How does an antibody grip a surface where exposed aromatic rings sit among charged side chains, beside a strand offering backbone hydrogen bonds? Covering the rings is favorable, but polar groups stripped of water need new partners. That is the problem posed by this site on a polymerase beta nucleotidyltransferase domain-containing protein from Methanosarcinales.

Target sequence: MISKNDKLLILKYAKKYKLTRVILFGSSSERTDANDIDIGVIGLAPESFFDFCWELYRDLSKPLDVIDLSKDCLFNKLVKRDGVVLYG

Starting antibody Fv: VH: QVHLVQSGSELKKPGASVKVSCKASGYIFTLHYMKWVRQAPGQGLEWMGWIKGATGEPAYAQGFTGRFVFSLDTSVDTAFLEISSLKTEDTGIYYCATFLLPINEDIGLYTFEGEVWGRGTLVTVSS VL: QSVLTQPPSASGTPGQSVNISCSGSSSNTDLNHVYWYQQLPGTAPKLLIYRNNQRQSGVPDRFSGSKSDTSASLAISGLRSEDEADYYCATWDNSLDEWLFGGGTKLTVL

Predicted structure:
Amino acid sequence: MISKNDKLLILKYAKKYKLTRVILFGSSSERTDANDIDIGVIGLAPESFFDFCWELYRDLSKPLDVIDLSKDCLFNKLVKRDGVVLYG
Amino acid sequence: QVHLVQSGSELKKPGASVKVSCKASGYIFTLHYMKWVRQAPGQGLEWMGWIKGATGEPAYAQGFTGRFVFSLDTSVDTAFLEISSLKTEDTGIYYCATFLLPINEDIGLYTFEGEVWGRGTLVTVSS
Amino acid sequence: QSVLTQPPSASGTPGQSVNISCSGSSSNTDLNHVYWYQQLPGTAPKLLIYRNNQRQSGVPDRFSGSKSDTSASLAISGLRSEDEADYYCATWDNSLDEWLFGGGTKLTVL
Repeated sequence: MISKNDKLLILKYAKKYKLTRVILFGSSSERTDANDIDIGVIGLAPESFFDFCWELYRDLSKPLDVIDLSKDCLFNKLVKRDGVVLYG
Repeated sequence: QVHLVQSGSELKKPGASVKVSCKASGYIFTLHYMKWVRQAPGQGLEWMGWIKGATGEPAYAQGFTGRFVFSLDTSVDTAFLEISSLKTEDTGIYYCATFLLPINEDIGLYTFEGEVWGRGTLVTVSS
Repeated sequence: QSVLTQPPSASGTPGQSVNISCSGSSSNTDLNHVYWYQQLPGTAPKLLIYRNNQRQSGVPDRFSGSKSDTSASLAISGLRSEDEADYYCATWDNSLDEWLFGGGTKLTVL
């Protein structure tokens, strides 16, 4: 679980960058006291990755990890299956 | 390993121009911004602005919107700072730096992990 | 006008602890996440602390950071002569869309 403010920030930037989907995973999907925030994204343009990651990294209460879910690998399949959809 | 290699010292007269280079290696140049920082003799650090590696679009801090131009050559992963109409108060050390966004390409993981700085380029402007 | 204020100097003796403060003087409310840099004489700045209290890889644990709503602090315990350097805080200013550096603190180890 993540804070209401952090969730609102993620939604704000998901809309700004016209993402298709954002999925919360890792310990932050299960615990409010997790050390970081892990999100997977679909539909983020390659040239916008730094801007998206930086703006969230700057504003979020915890360190951010971002996974590009457009890559088709086993890890990303598990994130899509088991993660908590935040947007899309 | 990430390295930023800057061009050597410059000695110029007022009214001349200078172009400082910063060659990057060890990361995806076009995925990052390159920032420029000035340090006048005996003074603190000043952020001059940055340039987006993906597009070459610069953004300048207030006070650096005139004679200062950022540019890139992505074919050789190099950023440039050009200062025109040099003044003696332009004397100082000019640093390039980048905030790292390491990528695990196997899973597309993006994580911020600190910064790398060039060693600086001394520009001396004297009559 | 937004300014990050640091004491111009600090000092301590080997083995002691020192704190270096950083405060916003004209910001509208709170400091954003604060970064700390060490600049040894004649060298480029090095990032020590990012996001208030996260140590850069390779930075000894005797360096630590903390932040409240309006100020931040760099703490250095077990002072050594090689800690003698200039220390800068920095933060992103949302109103200017710029990085701001503090004026710097010259640390002397006596």

All structures and binding outcomes here are computed predictions, not measurements. Numbering is sequential along each chain. Binder residues carry VH or VL, and the rest belong to the target. Each round starts from, and is compared with, the best design so far.

Q: VH L31 grazes P46 and F50, while VH Y33 lies against F50 and D51, hydrogen-bonding to the latter. Say we introduce VH L31D and VH Y33M. Gain, loss, or no real change?

A: A predicted loss. Neither new residue can be placed reliably, so contacts cannot explain the result or assign it to either mutation.

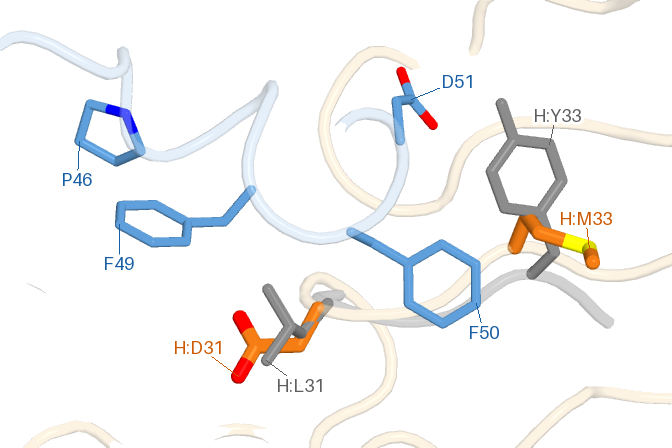
VH L31D and VH Y33M near P46, F49, F50 and D51, with old side chains gray, new ones orange and target residues blue. Dashes in these pictures mark polar contacts in a single prediction; some don't hold up in repeat predictions, and the text doesn't count them.

Q: VH Y33 contacts F50 and D51, and VH K52 forms a salt bridge with D51. How does a variant with VH Y33R and VH K52L fare?

A: It is predicted to fare far better, and both mutations are carried forward. VH R33 rests on F50 and takes over the salt bridge, while VH L52 only brushes E47 and D51. Packing also appears between VH W50 and F50, VH T55 and E47, and VH L101 and C53. Arginine may suit this spot by covering a ring while pairing with an acid, though neither mutation can take sole credit.

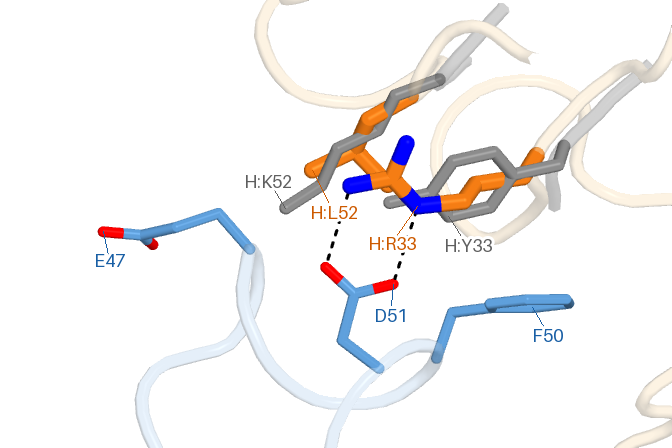
VH Y33R and VH K52L with E47, F50 and D51.

Q: VH L101, in CDR-H3, sits against F50 and C53. Is binding worse after VH L101D, or not?

A: It is predicted to be far worse. No dependable pose emerges, but burying a carboxylate against these nonpolar side chains would probably be costly.

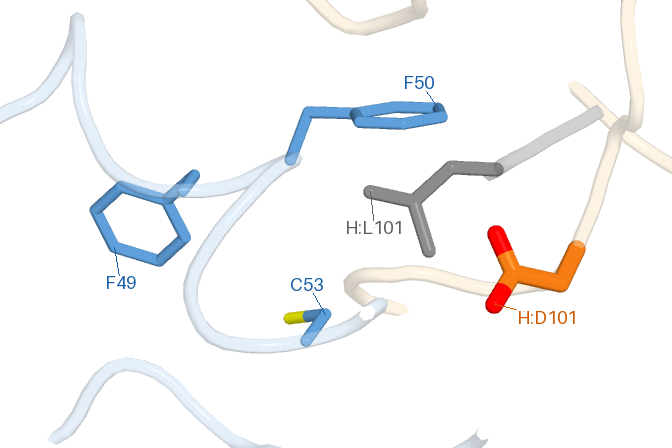
VH L101D laid onto the earlier design's pose, with F49, F50 and C53.

Q: VH F112, also in CDR-H3, nestles among F50, C53, W54 and Y57. Is VH F112L likely to gain or lose affinity?

A: It is predicted to lose affinity. Leucine makes no lasting target contact, and VH T111 loses its hydrogen bond to the L64 backbone. The smaller side chain seems unable to span this helical patch.

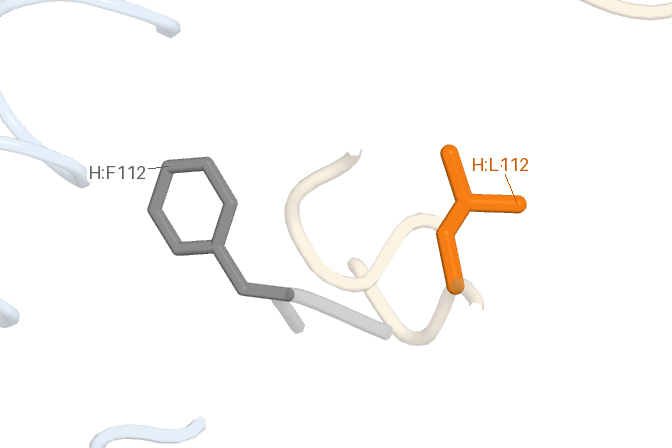
VH F112L, with the earlier binder laid onto the new pose.

Q: In the same loop, VH Y110 leans on F49 and shares a backbone hydrogen bond with V66. Is binding increased, decreased or unchanged by VH Y110I?

A: Predicted binding is decreased. Isoleucine keeps both interactions and reaches C53, but packing on V66 goes, as does the bond from VH T111 to L64. A flat ring may seat this stretch better.

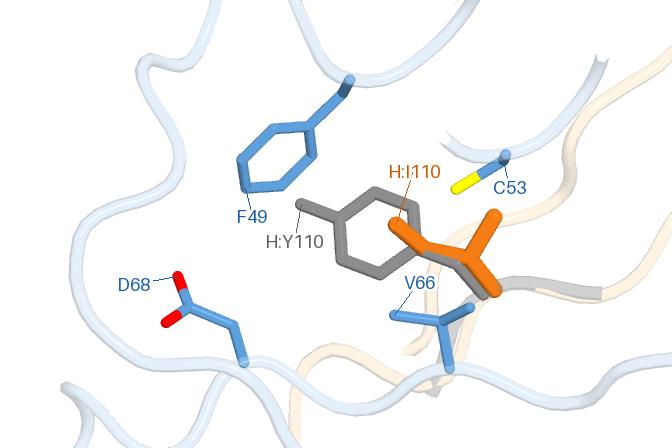
VH Y110I with F49, C53, V66 and D68.

Q: Next door, VH T111 hydrogen-bonds to D65 and the L64 backbone. Does VH T111K help, hurt, or make no difference?

A: It helps predicted binding and is kept. Lysine gives up both bonds and lies against D65, while VH I107 gains packing on I67. A positive charge near the acid may contribute, although no salt bridge is modelled.

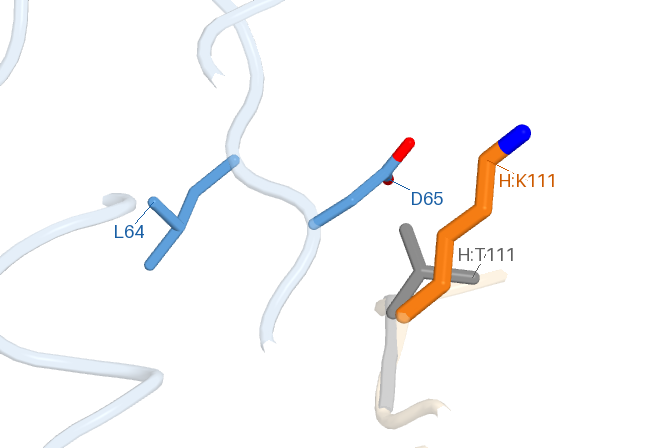
VH T111K with L64 and D65.

Q: VH L52 skims E47, F50 and D51, and VH L101 rests on F50 and C53. Say we introduce VH L52K and VH L101F. Gain, loss, or no real change?

A: A predicted loss. Lysine bonds to the E47 backbone and pairs with D51, phenylalanine extends to W54 and Y57, and other aromatics gain packing. However, VH F112 loses F50 and C53, and VH I107 loses I67. The added ring may displace VH F112, but the two mutations' effects cannot be separated.

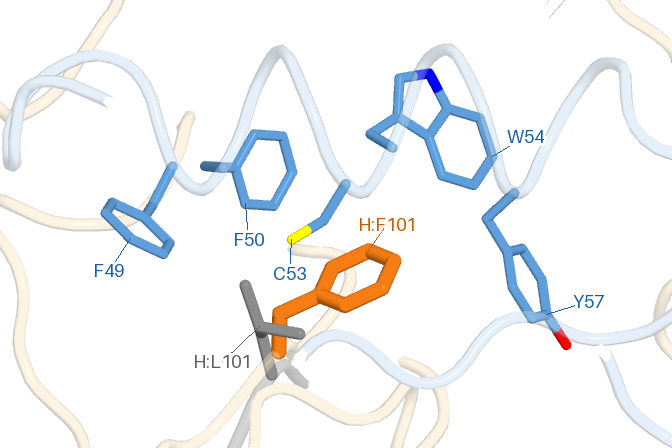
VH L101F with F49, F50, C53, W54 and Y57.

Q: VH L52, in CDR-H2, makes only glancing contact with E47, F50 and D51. How does VH L52I fare?

A: Far worse, by prediction. Isoleucine just grazes D51, a contact change too small to explain the drop. Branching nearer the backbone might disturb the binder's own packing.

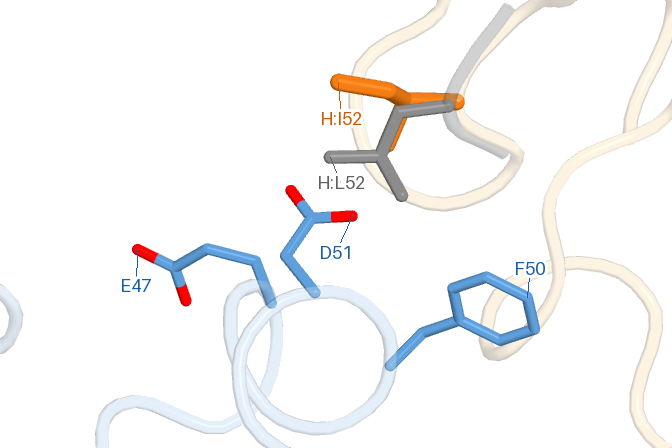
VH L52I with E47, F50 and D51.

Q: VH Y110 meets F49 with its ring and V66 through its backbone. Is binding worse after VH Y110M, or not?

A: It is predicted to be worse. Methionine retains both interactions and adds C53, but VH F112 loses F50 and C53, and VH I107 loses I67. As with isoleucine, contacts elsewhere in the loop suffer, suggesting that tyrosine helps position its neighbors.

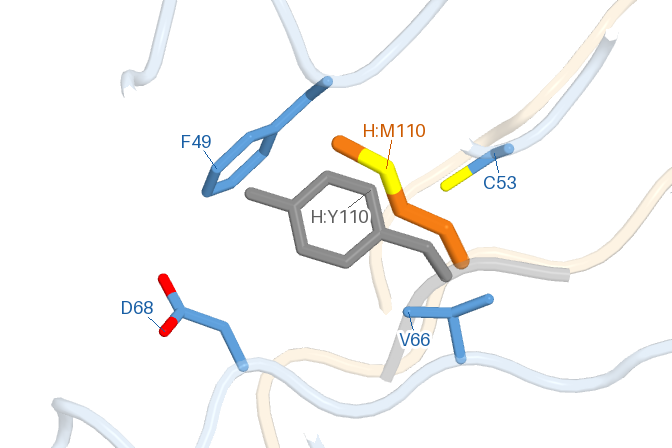
VH Y110M with F49, C53, V66 and D68.

Q: The framework residue VL Y50 lightly touches Y57. Is VL Y50D likely to gain or lose affinity?

A: It is expected to gain affinity, and joins the best design so far. Aspartate sits against Y57 and hydrogen-bonds to it. That apparently outweighs the bonds VL R51 loses to the S61 and K62 backbone.

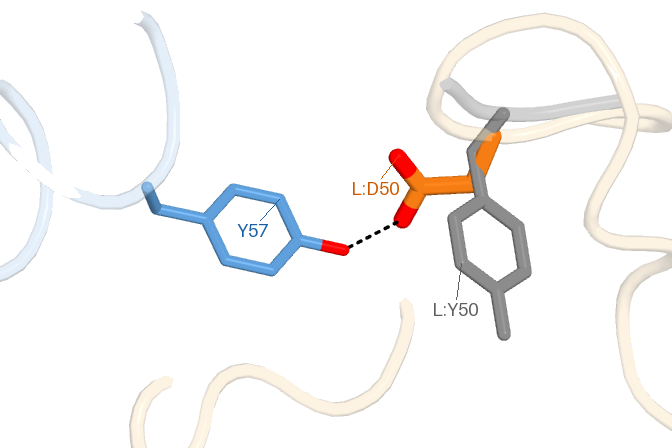
VL Y50D with Y57.

Q: In CDR-H3, VH I107 covers I67 and F75, while VH F112 meets F50, C53, W54 and Y57. Is binding increased, decreased or unchanged by VH I107T with VH F112Y?

A: Computed binding is decreased. Threonine scarcely reaches I67, and tyrosine keeps only W54 and Y57. Both add a hydroxyl at a nonpolar contact, so this round alone cannot say which matters.

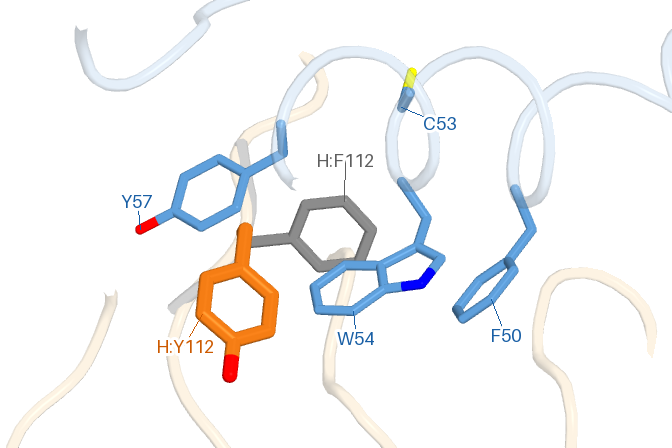
VH F112Y with F50, C53, W54 and Y57.

Q: VH F99 in CDR-H3 presses on W54, and VL Y35 in CDR-L1 brushes W54 and Y57. Does VH F99L with VL Y35R help, hurt, or make no difference?

A: The pair is predicted to be about neutral and is not kept. Leucine still meets W54, arginine finds no stable contact, and VL R51 regains its bonds to S61 and K62. An aliphatic group may be enough at this contact with W54.

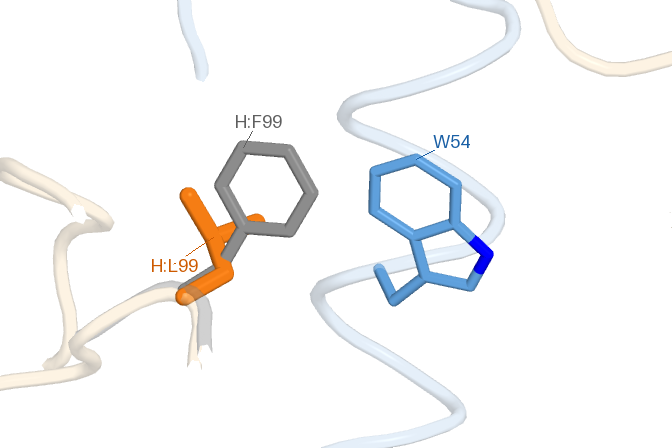
VH F99L with W54.

Q: VH I107 lies on I67 and F75. Say we introduce VH I107T alone. Gain, loss, or no real change?

A: No real change is predicted, so isoleucine stays. Threonine merely skims I67, D68 and N76, so the lost packing seems dispensable. This points to VH F112Y as the likely cause of the earlier pair's loss.

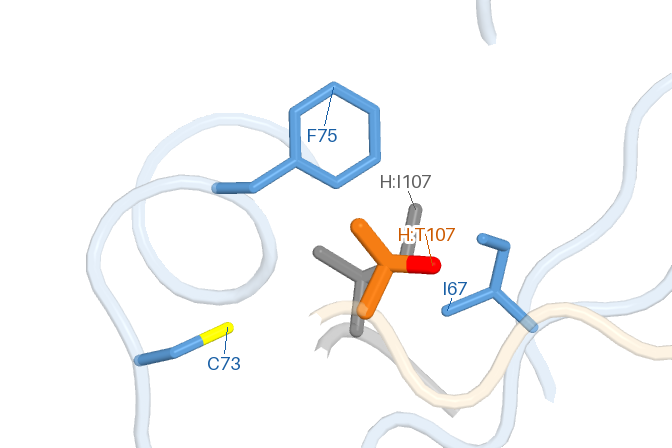
VH I107T with I67, C73 and F75.

Q: In CDR-H3, the VH E105 backbone hydrogen-bonds to K71, and VH L109 rests on D65 and I67. How does VH E105Y with VH L109G fare?

A: It is predicted to fare worse. Tyrosine has no persistent target contact, and glycine hardly reaches I67. The lost bond, lost packing or a floppier loop could each contribute.

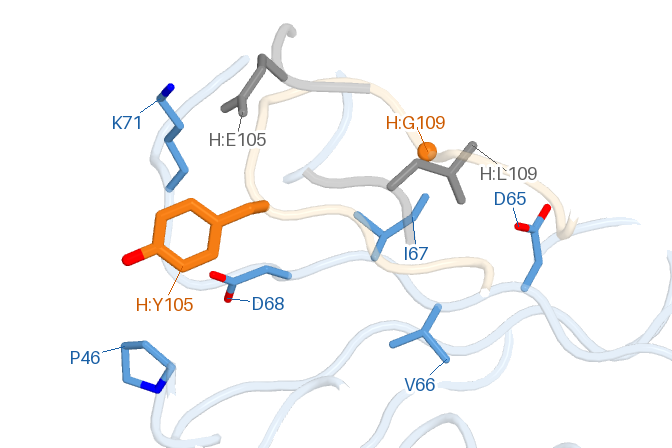
VH E105Y and VH L109G with P46, D65, V66, I67, D68 and K71.

Q: VH L31, in CDR-H1, grazes F49 and F50. Is binding worse after VH L31A, or not?

A: It is predicted to be about the same, and leucine stays. Alanine still brushes F50, suggesting that bulk adds little at this edge.

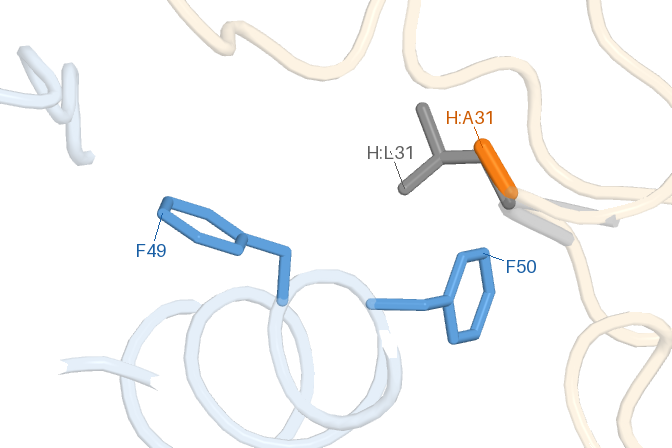
VH L31A with F49 and F50.

Q: VH A54, in CDR-H2, sits against E47. Is VH A54S likely to gain or lose affinity?

A: Likely neither, as predicted affinity holds, and alanine is retained. Serine makes the same contact, and its hydroxyl gains no modelled bond to the target.

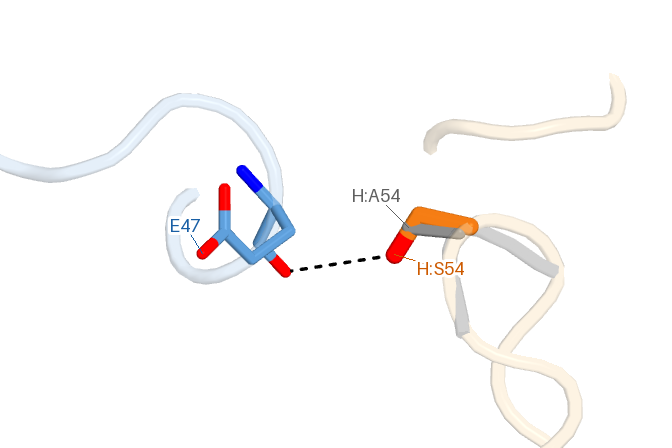
VH A54S with E47.

Q: VH R33, in CDR-H1, covers F50 and forms a salt bridge with D51. Is binding increased, decreased or unchanged by VH R33N?

A: Predicted binding is greatly decreased. Asparagine still meets F50 and hydrogen-bonds to D51, but a short, neutral amide apparently cannot replace arginine's charge and reach.

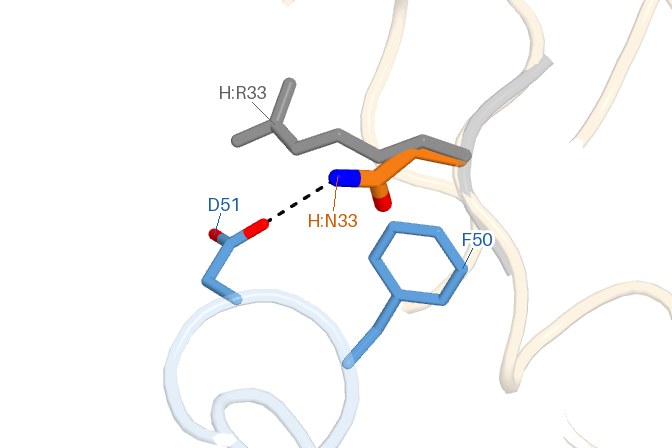
VH R33N with F50 and D51.

The best design overall carries VH Y33R, VH K52L, VH T111K and VL Y50D. It is predicted to bind far better than the starting antibody, with a confidently modelled interface.

Final sequence: VH: QVHLVQSGSELKKPGASVKVSCKASGYIFTLHRMKWVRQAPGQGLEWMGWILGATGEPAYAQGFTGRFVFSLDTSVDTAFLEISSLKTEDTGIYYCATFLLPINEDIGLYKFEGEVWGRGTLVTVSS VL: QSVLTQPPSASGTPGQSVNISCSGSSSNTDLNHVYWYQQLPGTAPKLLIDRNNQRQSGVPDRFSGSKSDTSASLAISGLRSEDEADYYCATWDNSLDEWLFGGGTKLTVL

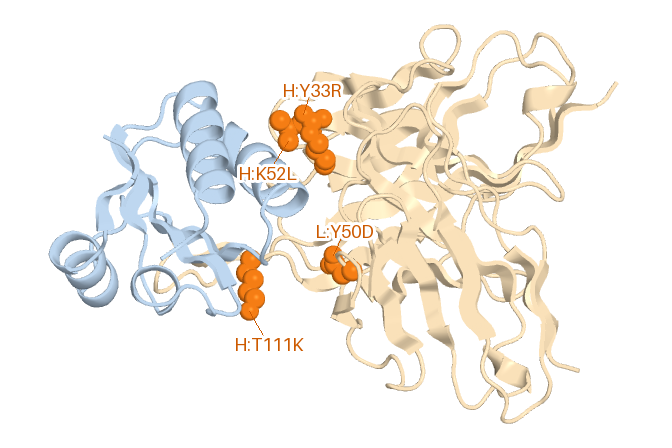
The whole final complex, with the target pale blue, the binder pale orange and side chains that differ from the start as orange spheres.

Q: What does this target want from a binder?

A: The predictions favor nonpolar cover for the helical patch of F50, C53, W54 and Y57, with leucine at VH 101 and phenylalanine at VH 112. Along the strand, VH G108 and VH Y110 pair their backbones with D68 and V66, and tyrosine is preferred against F49. Around this core, the predictions favor arginine at VH 33 for D51, lysine at VH 111 beside D65, and aspartate at VL 50 for Y57. Leucine is favored at VH 52 despite its light contact.

The small replacements VH L31A, VH A54S and VH I107T appear tolerated. The predictions argue most strongly against aspartate at VH 101, isoleucine at VH 52 and asparagine at VH 33, and also against trading the rings at VH 110 and VH 112 for nonaromatic side chains. Extra contacts appear to be a poor bargain when they come with VH F112 losing its hold on F50 and C53.